Interviewer: What is the target, and where does the binder sit?

Designer: It is a TriTu family immunity protein from Lysinibacillus. A 93-residue minibinder is modelled against its strands and neighboring loops, where aromatic and charged side chains mix. All structures and binding effects here are computed, not measured.

Interviewer: The target sequence is: MQESENILKDFEEWFVTVGKSSLKSPSAFDIEHILRPNGNHYYCLKIDFESNNSIARLTLWGEKSVYLEAIDLKNDKNFINENYFFSDLKELINKVLQFIKQLNDKDKMRKQSSLK

The starting binder is: MSRRERLSKISEESFSTFDDADEALDFIAEIDEEVAEELREALEGLTPPLDITAMRTGGVIHVAVEDENDRVVTVQMQLEGDKVVDHRITVLQ

Backbone model:
């Protein structure tokens, strides 16, 4: 139980101090801690992401599972829908950085410029 | 469109609680009887009263069962349509 809480706390600390800087402007996020009904432990960590062209969610559980989802706001289609079990924080961070890159790439693929 | 309206395009997570293990097992059995039997076996060591929460988010259903001694058993099911395509039961100490 305490090891499972450590992964949620360690990941949040990494995200707030390091990982969030990988998001390109103008992206926003919101972190929610979901507790168990008896209040003793975290049930999961949820991070919602919003950009001009996508919305996304990361859900992280203490038994080392992460669920990643993203929806393209132009066509309302899900373009990321992935559930992973991971072994340690390093593996989780790598998957989350790949997720963030996919979100950033989605915004880059949306061109608004006119022909010159 | 407000932030709340844009975020609603992601499947809203939903939560349920159960009064006892039999209710939770019935819920799981409606989805996949074999997963329910695996969970039943994992729950045999827990001491009532149980605190049981289920979360559905997108194609994932997660159920956590905690007993009075802070022992926890979880089941996670990954769904494609109405079928379980992967699951894991975890016993936490």
């Amino acid at each position: 139980m305490q090891e499972s809480e450590n992964i949620l706390k360690d990941f949040e600390e990494w995200f707030v101090t390091v990982g969030k800087s990988s998001l390109k402007s103008p992206s926003a996020f919101d972190i929610e801690h979901i507790l168990r009904p008896n209040g003793n432990h975290y049930y999961c960590l949820k991070i919602d992401f919003e950009s001009n062209n996508s919305i996304a969610r990361l859900t992280l559980w203490g038994e080392k599972s992460v669920y990643l989802e993203a929806i393209d706001l132009k066509n309302d289609k899900n373009f990321i829908n992935e559930n992973y079990f991971f072994s340690d924080l390093k593996e989780l961070i790598n998957k989350v950085l790949q997720f963030i890159k996919q979100l950033n790439d989605k915004d880059k693929m949306r061109k608004q410029s006119s022909l010159k | 469109m407000s932030r709340r309206e844009r975020l609603s395009k992601i499947s809203e997570e939903s939560f349920s609680t159960f009064d006892d293990a039999d209710e939770a097992l019935d819920f799981i059995a409606e989805i996949d009887e074999e997963v329910a039997e695996e969970l039943r076996e994992a729950l045999e060591g827990l001491t009532p009263p149980l605190d049981i929460t289920a979360m559905r988010t997108g194609g994932v259903i997660h159920v956590a069962v905690e007993d009075e001694n802070d022992r926890v058993v979880t089941v996670q099911m990954q769904l494609e349509g109405d079928k379980v395509v992967d699951h894991r039961i975890t016993v936490l100490q």

What does the binder edit Met55Leu do?

Designer: Met55 rests against target Tyr43, Cys44 and Trp61. The edit is predicted to be harmful. Leucine keeps only Tyr43, probably because its shorter, branched chain cannot span the patch.

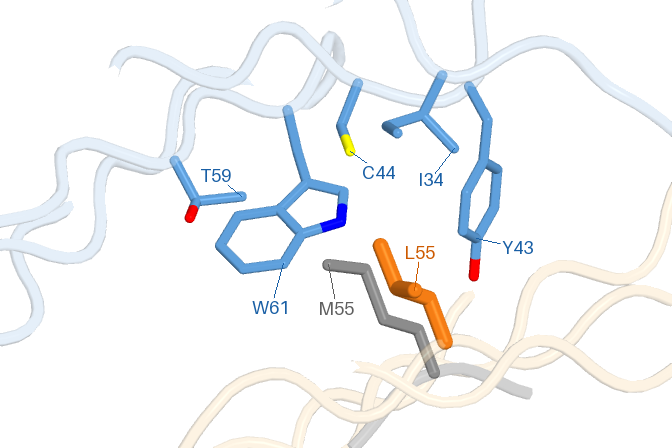
Met55Leu near target Tyr43, Cys44 and Trp61, with the old side chain gray, the new one orange and target residues blue. Only one of the repeated predictions is pictured each time, with dashes for its possible hydrogen bonds; the description keeps to bonds found in a majority of the models.

Interviewer: Back on the starting design, what about Lys9Arg + His62Arg?

Designer: Lys9 touches target Ile55 and Leu73 and pairs with Asp76, while His62 hydrogen-bonds to target Tyr43 and Glu63. The calculation strongly disfavors this design. Both arginines form salt bridges, but the hydrophobic contacts at 9 and the side-chain bond to Tyr43 disappear. Charge pairing may not make up for poorer fit.

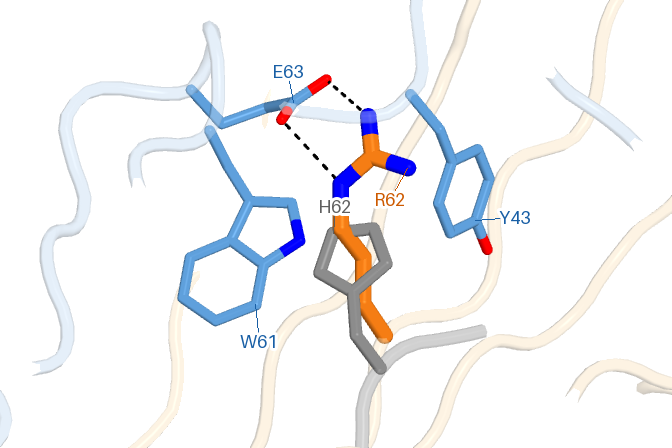
His62Arg beside target Tyr43, Trp61 and Glu63.

Interviewer: And Leu7Phe, in the first helix?

Designer: Leu7 touches target Asp48. The edit is predicted to be harmless, without benefit, so the starting design stays. The ring also reaches target Glu50 and Ile55, perhaps offset by binder Lys9 leaving target Leu73.

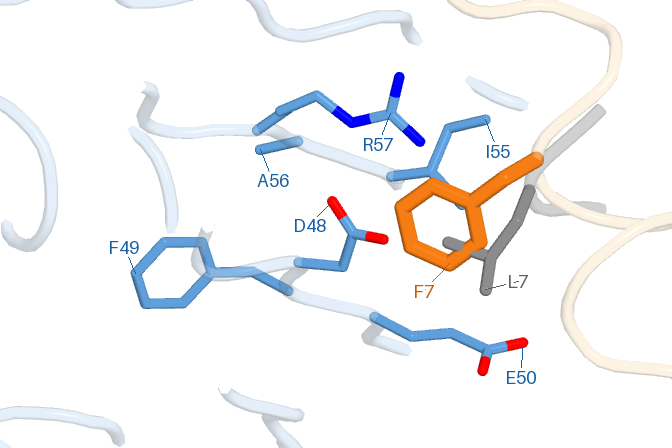
Leu7Phe beside target Asp48, Glu50 and Ile55.

Interviewer: What happens with Asp86Gln?

Designer: Asp86, on the fifth strand, has no lasting target contact. The edit is favored and carried forward. Glutamine lies against target Phe85 and hydrogen-bonds to the Asn83 backbone, while binder Arg88 gains bonds to the target backbone. These plausibly secure this edge.

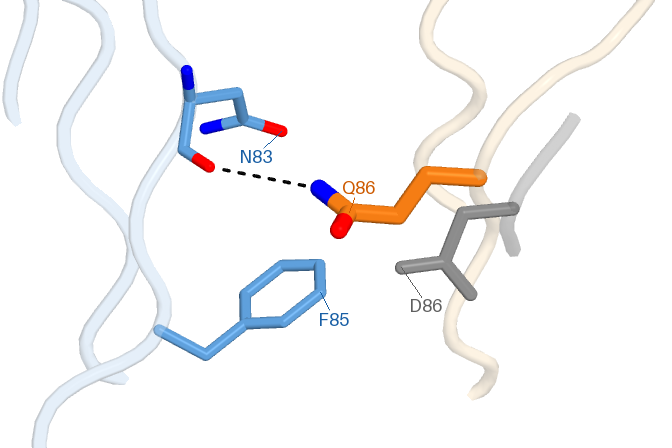
Asp86Gln beside target Asn83 and Phe85.

Interviewer: How does Gly59Arg + His62Asn fare?

Designer: Gly59, in a loop, makes a backbone bond to target Tyr67, and His62 sits among target Tyr43, Trp61 and Glu63. The pair is predicted to be helpful, giving the best design so far. Both positions keep their hydrogen bonds, and binder Gln76 regains contact with target Phe85. Such small changes do not clearly explain the gain or show which edit matters.

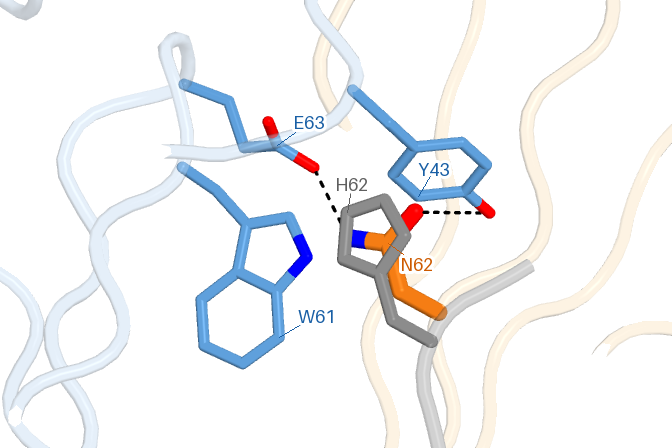
His62Asn among target Tyr43, Trp61 and Glu63.

Interviewer: What about Leu7Asn?

Designer: Leu7 still meets target Asp48. This edit is disfavored and dropped. Asparagine only grazes target Ile55, suggesting it is too small or polar for this spot.

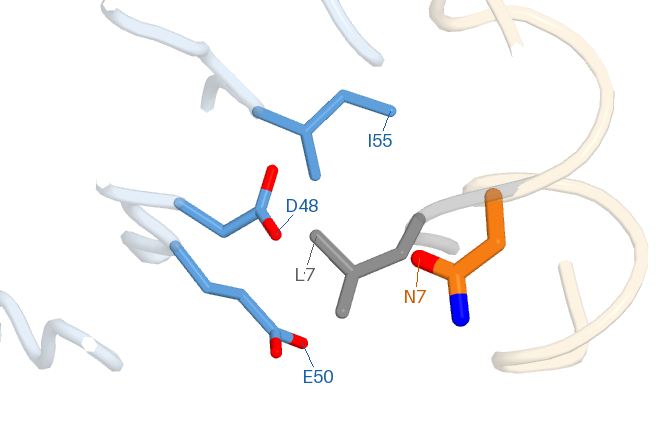
Leu7Asn near target Asp48, Glu50 and Ile55.

Interviewer: And Thr90Glu?

Designer: Thr90, on the fifth strand, lies against target Glu63. The edit is predicted to be very harmful. Glutamate keeps that contact, so neighboring acids may be the problem. Farther away, binder Thr57 and Arg59 lose contacts with target Tyr67.

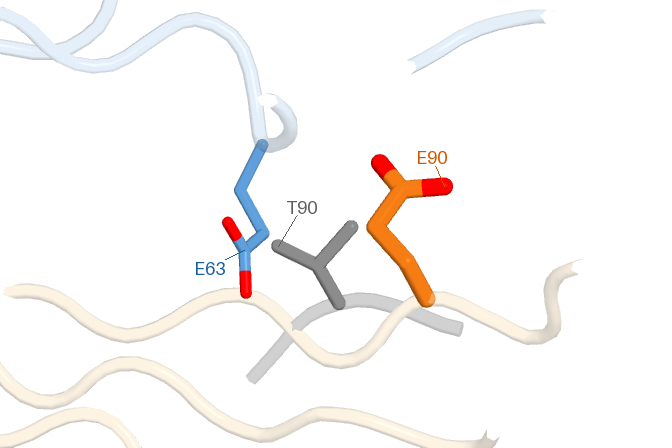
Thr90Glu beside target Glu63.

Interviewer: What does Arg3Leu + Lys9Tyr do?

Designer: These helix residues form salt bridges with target Glu50 and Asp76, respectively. The design is strongly disfavored. Leucine still touches Glu50 and tyrosine just brushes target Ile71, but both bridges vanish, which likely loosens the helix's hold.

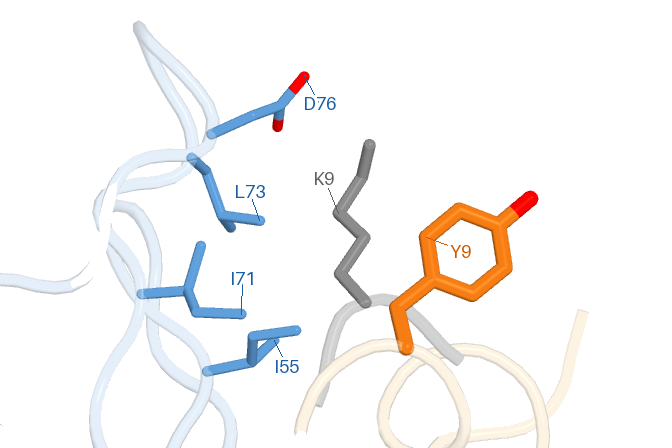
Lys9Tyr near target Ile55, Ile71, Leu73 and Asp76.

Interviewer: And Leu7Met + Ala64Leu?

Designer: Leu7 contacts target Asp48, and Ala64, on the third strand, contacts target Tyr43. The calculation favors the pair, and both edits are kept. Methionine adds target Ile55 and leucine adds target Arg36. Fuller packing is a likely reason, though neither edit can be credited alone.

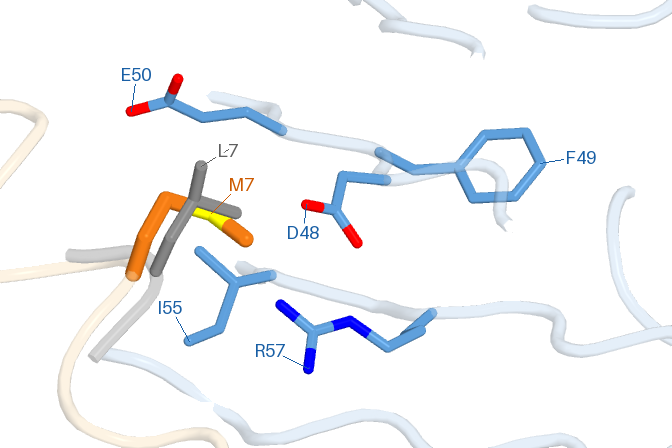
Leu7Met beside target Asp48 and Ile55.

Interviewer: What about Glu13Gln + Leu92Ala?

Designer: Glu13, in a loop, bridges target Lys46 and Arg57, while Leu92 touches target Glu63. Together the edits are predicted to be harmful. Neutral glutamine forms neither salt bridge, and alanine has no stable contact. Either loss could be responsible.

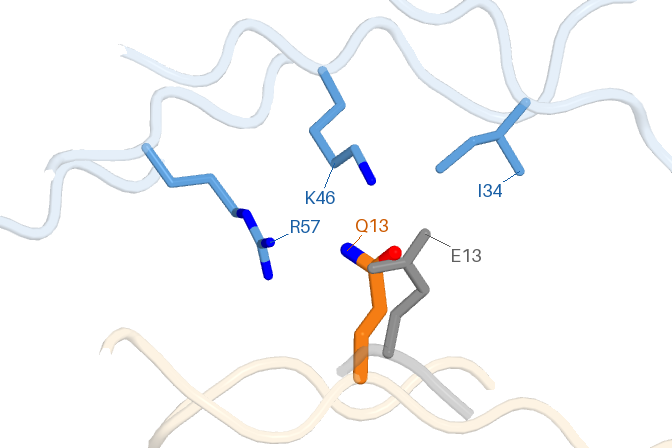
Glu13Gln near target Ile34, Lys46 and Arg57.

Interviewer: How about Met55Leu + Leu64Glu?

Designer: Met55 spans target Tyr43, Cys44 and Trp61, and Leu64 covers target Arg36 and Tyr43. This design is heavily disfavored. Glutamate gains a salt bridge to Arg36, but Leu55 touches only Trp61, so both positions leave Tyr43. Uncovering that ring probably outweighs the new bridge.

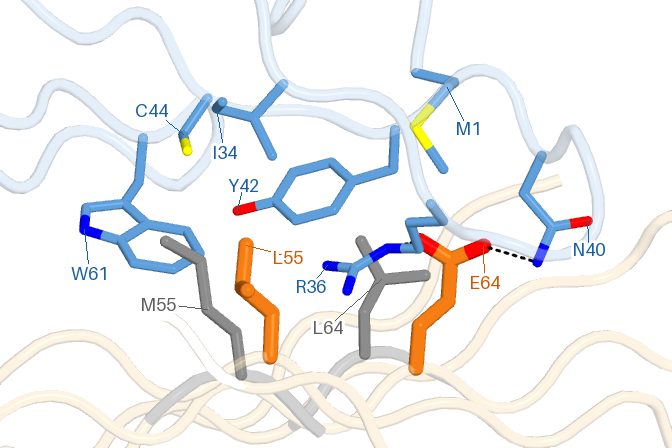
Met55Leu + Leu64Glu near target Arg36, Cys44 and Trp61.

Interviewer: And Arg3Ala + Arg6Gly?

Designer: Both arginines pair with target Glu50. Replacing them is predicted to be harmful. Alanine still touches Glu50, while glycine hardly reaches target Ile55 and Leu73. The lost bridges are the likely cost, and glycine may also weaken the helix.

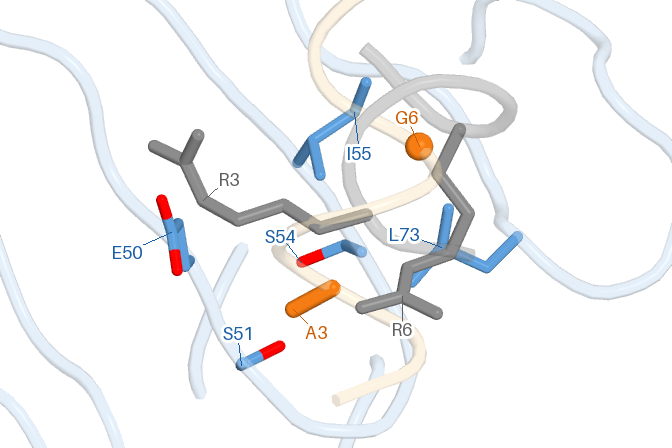
Arg3Ala + Arg6Gly near target Glu50, Ile55 and Leu73, with the old binder laid onto the new pose.

Interviewer: What happens with Glu13Arg + Asn62Asp?

Designer: Glu13 pairs with target Lys46 and Arg57 but lies near Glu32, and Asn62 hydrogen-bonds to target Tyr43 and Glu63. The calculation disfavors the design. Arg13 bridges to Glu32 yet faces two positive residues, while Asp62 loses its side-chain bonds and sits near Glu63. Repulsion at either site could explain it.

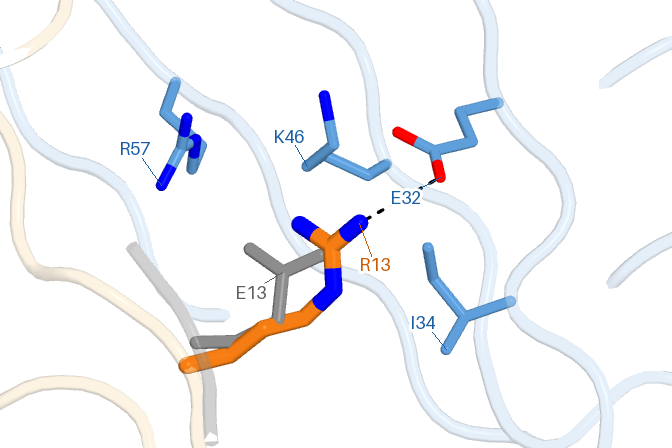
Glu13Arg among target Glu32, Lys46 and Arg57.

Interviewer: And Gln76Asn?

Designer: Gln76, on the fourth strand, touches target Trp61 and Phe85 and hydrogen-bonds to Ser65 and Asn83. The edit is predicted to be helpful and joins the best design so far. Asparagine keeps the Asn83 bond but loses Trp61 and the Ser65 bond, so the contacts do not explain the gain.

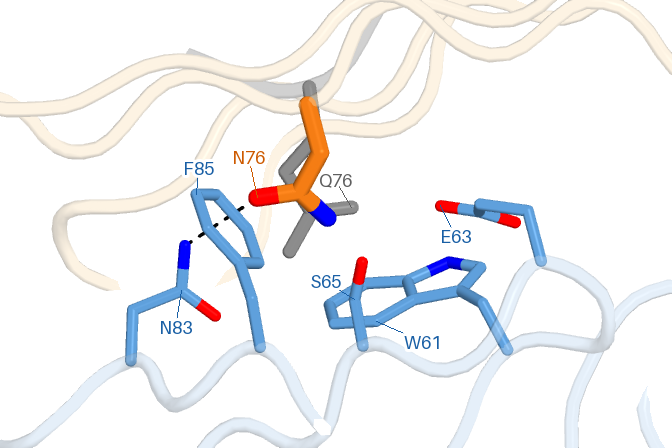
Gln76Asn near target Trp61, Ser65, Asn83 and Phe85.

Interviewer: What about Phe15His?

Designer: Phe15, on the first strand, rests on target Ile34, Pro37 and Tyr43. The calculation is indifferent, so phenylalanine stays. Histidine keeps only Ile34, though new contacts near the target's N-terminus may compensate.

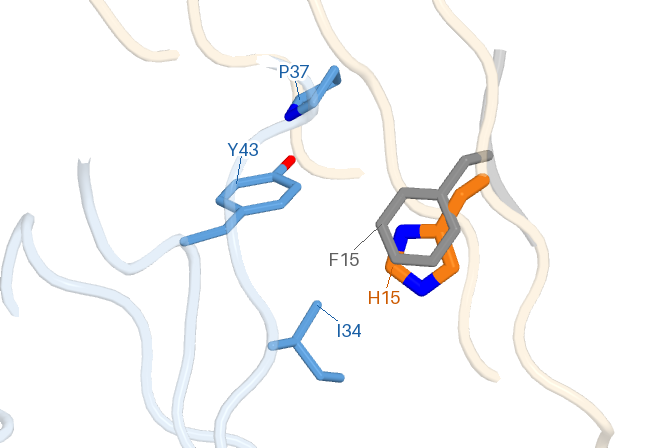
Phe15His near target Ile34, Pro37 and Tyr43.

Interviewer: How does Asn76Thr + Gln86Ser fare?

Designer: Both old residues hydrogen-bond to target Asn83 and touch Phe85. The pair is disfavored. Threonine keeps Phe85 but bonds to target Glu63 instead, and serine makes no lasting contact. Losing both links to Asn83 may be the cost.

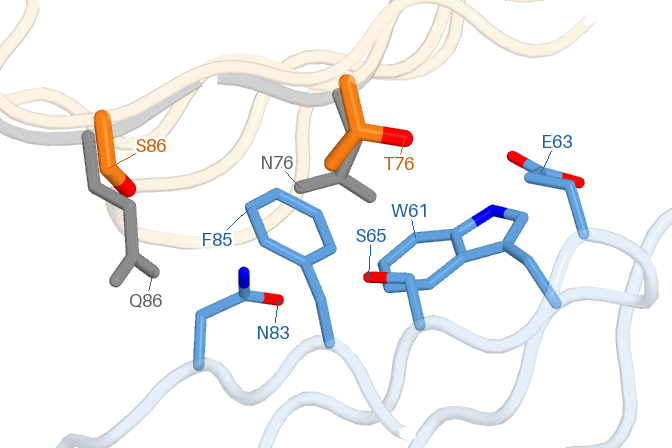
Asn76Thr + Gln86Ser near target Glu63, Asn83 and Phe85.

Interviewer: And Gln86Asp?

Designer: Gln86 meets target Phe85 and the Asn83 backbone. Reverting it is predicted to be harmless but brings no gain, so glutamine stays. Aspartate merely skims Phe85. Glutamine's earlier advantage seems to depend on the surrounding residues, which have since changed.

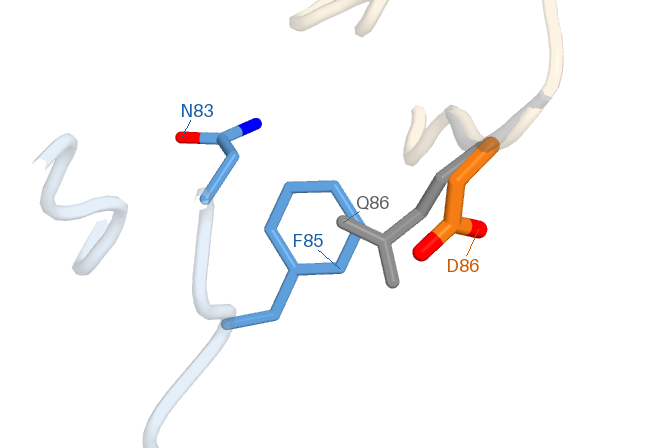
Gln86Asp near target Asn83 and Phe85.

Interviewer: Which design is best overall?

Designer: The one carrying Leu7Met + Gly59Arg + His62Asn + Ala64Leu + Gln76Asn + Asp86Gln. It is strongly favored over the start, and its interface is predicted with confidence. Its sequence is: MSRRERMSKISEESFSTFDDADEALDFIAEIDEEVAEELREALEGLTPPLDITAMRTGRVINVLVEDENDRVVTVNMQLEGDKVVQHRITVLQ

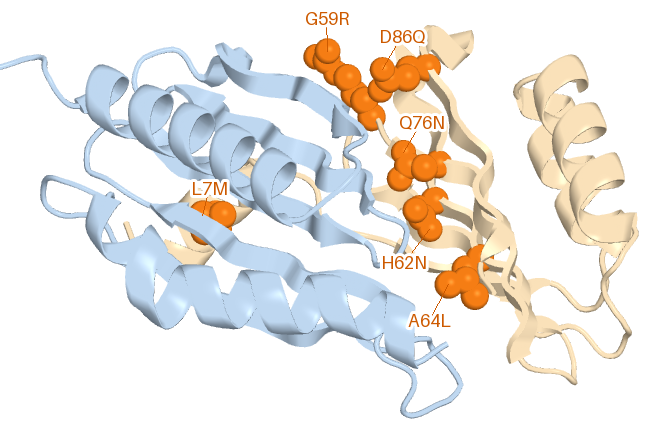
The whole final complex, with the target pale blue, the binder pale orange and side chains that differ from the start as orange spheres.

Interviewer: What does this target want from a binder?

Designer: The predictions favor hydrophobic cover over target Tyr43 and Trp61, with methionine rather than leucine at binder position 55. Leucine at 64 and asparagine at 62 fit beside it, though each is favored only as part of a pair. Nearby, asparagine suits 76, while glutamine at 86 helps in one setting and matters little in another.

Around that center, they favor matched charges: positive binder residues at 3, 6 and 9 facing target Glu50 and Asp76, and glutamate at 13 facing target Lys46 and Arg57. Binder position 7 accepts sizable nonpolar side chains. The predictions argue against removing those salt bridges, placing acids near target Glu63, or trading cover of target Tyr43 for another charge pair.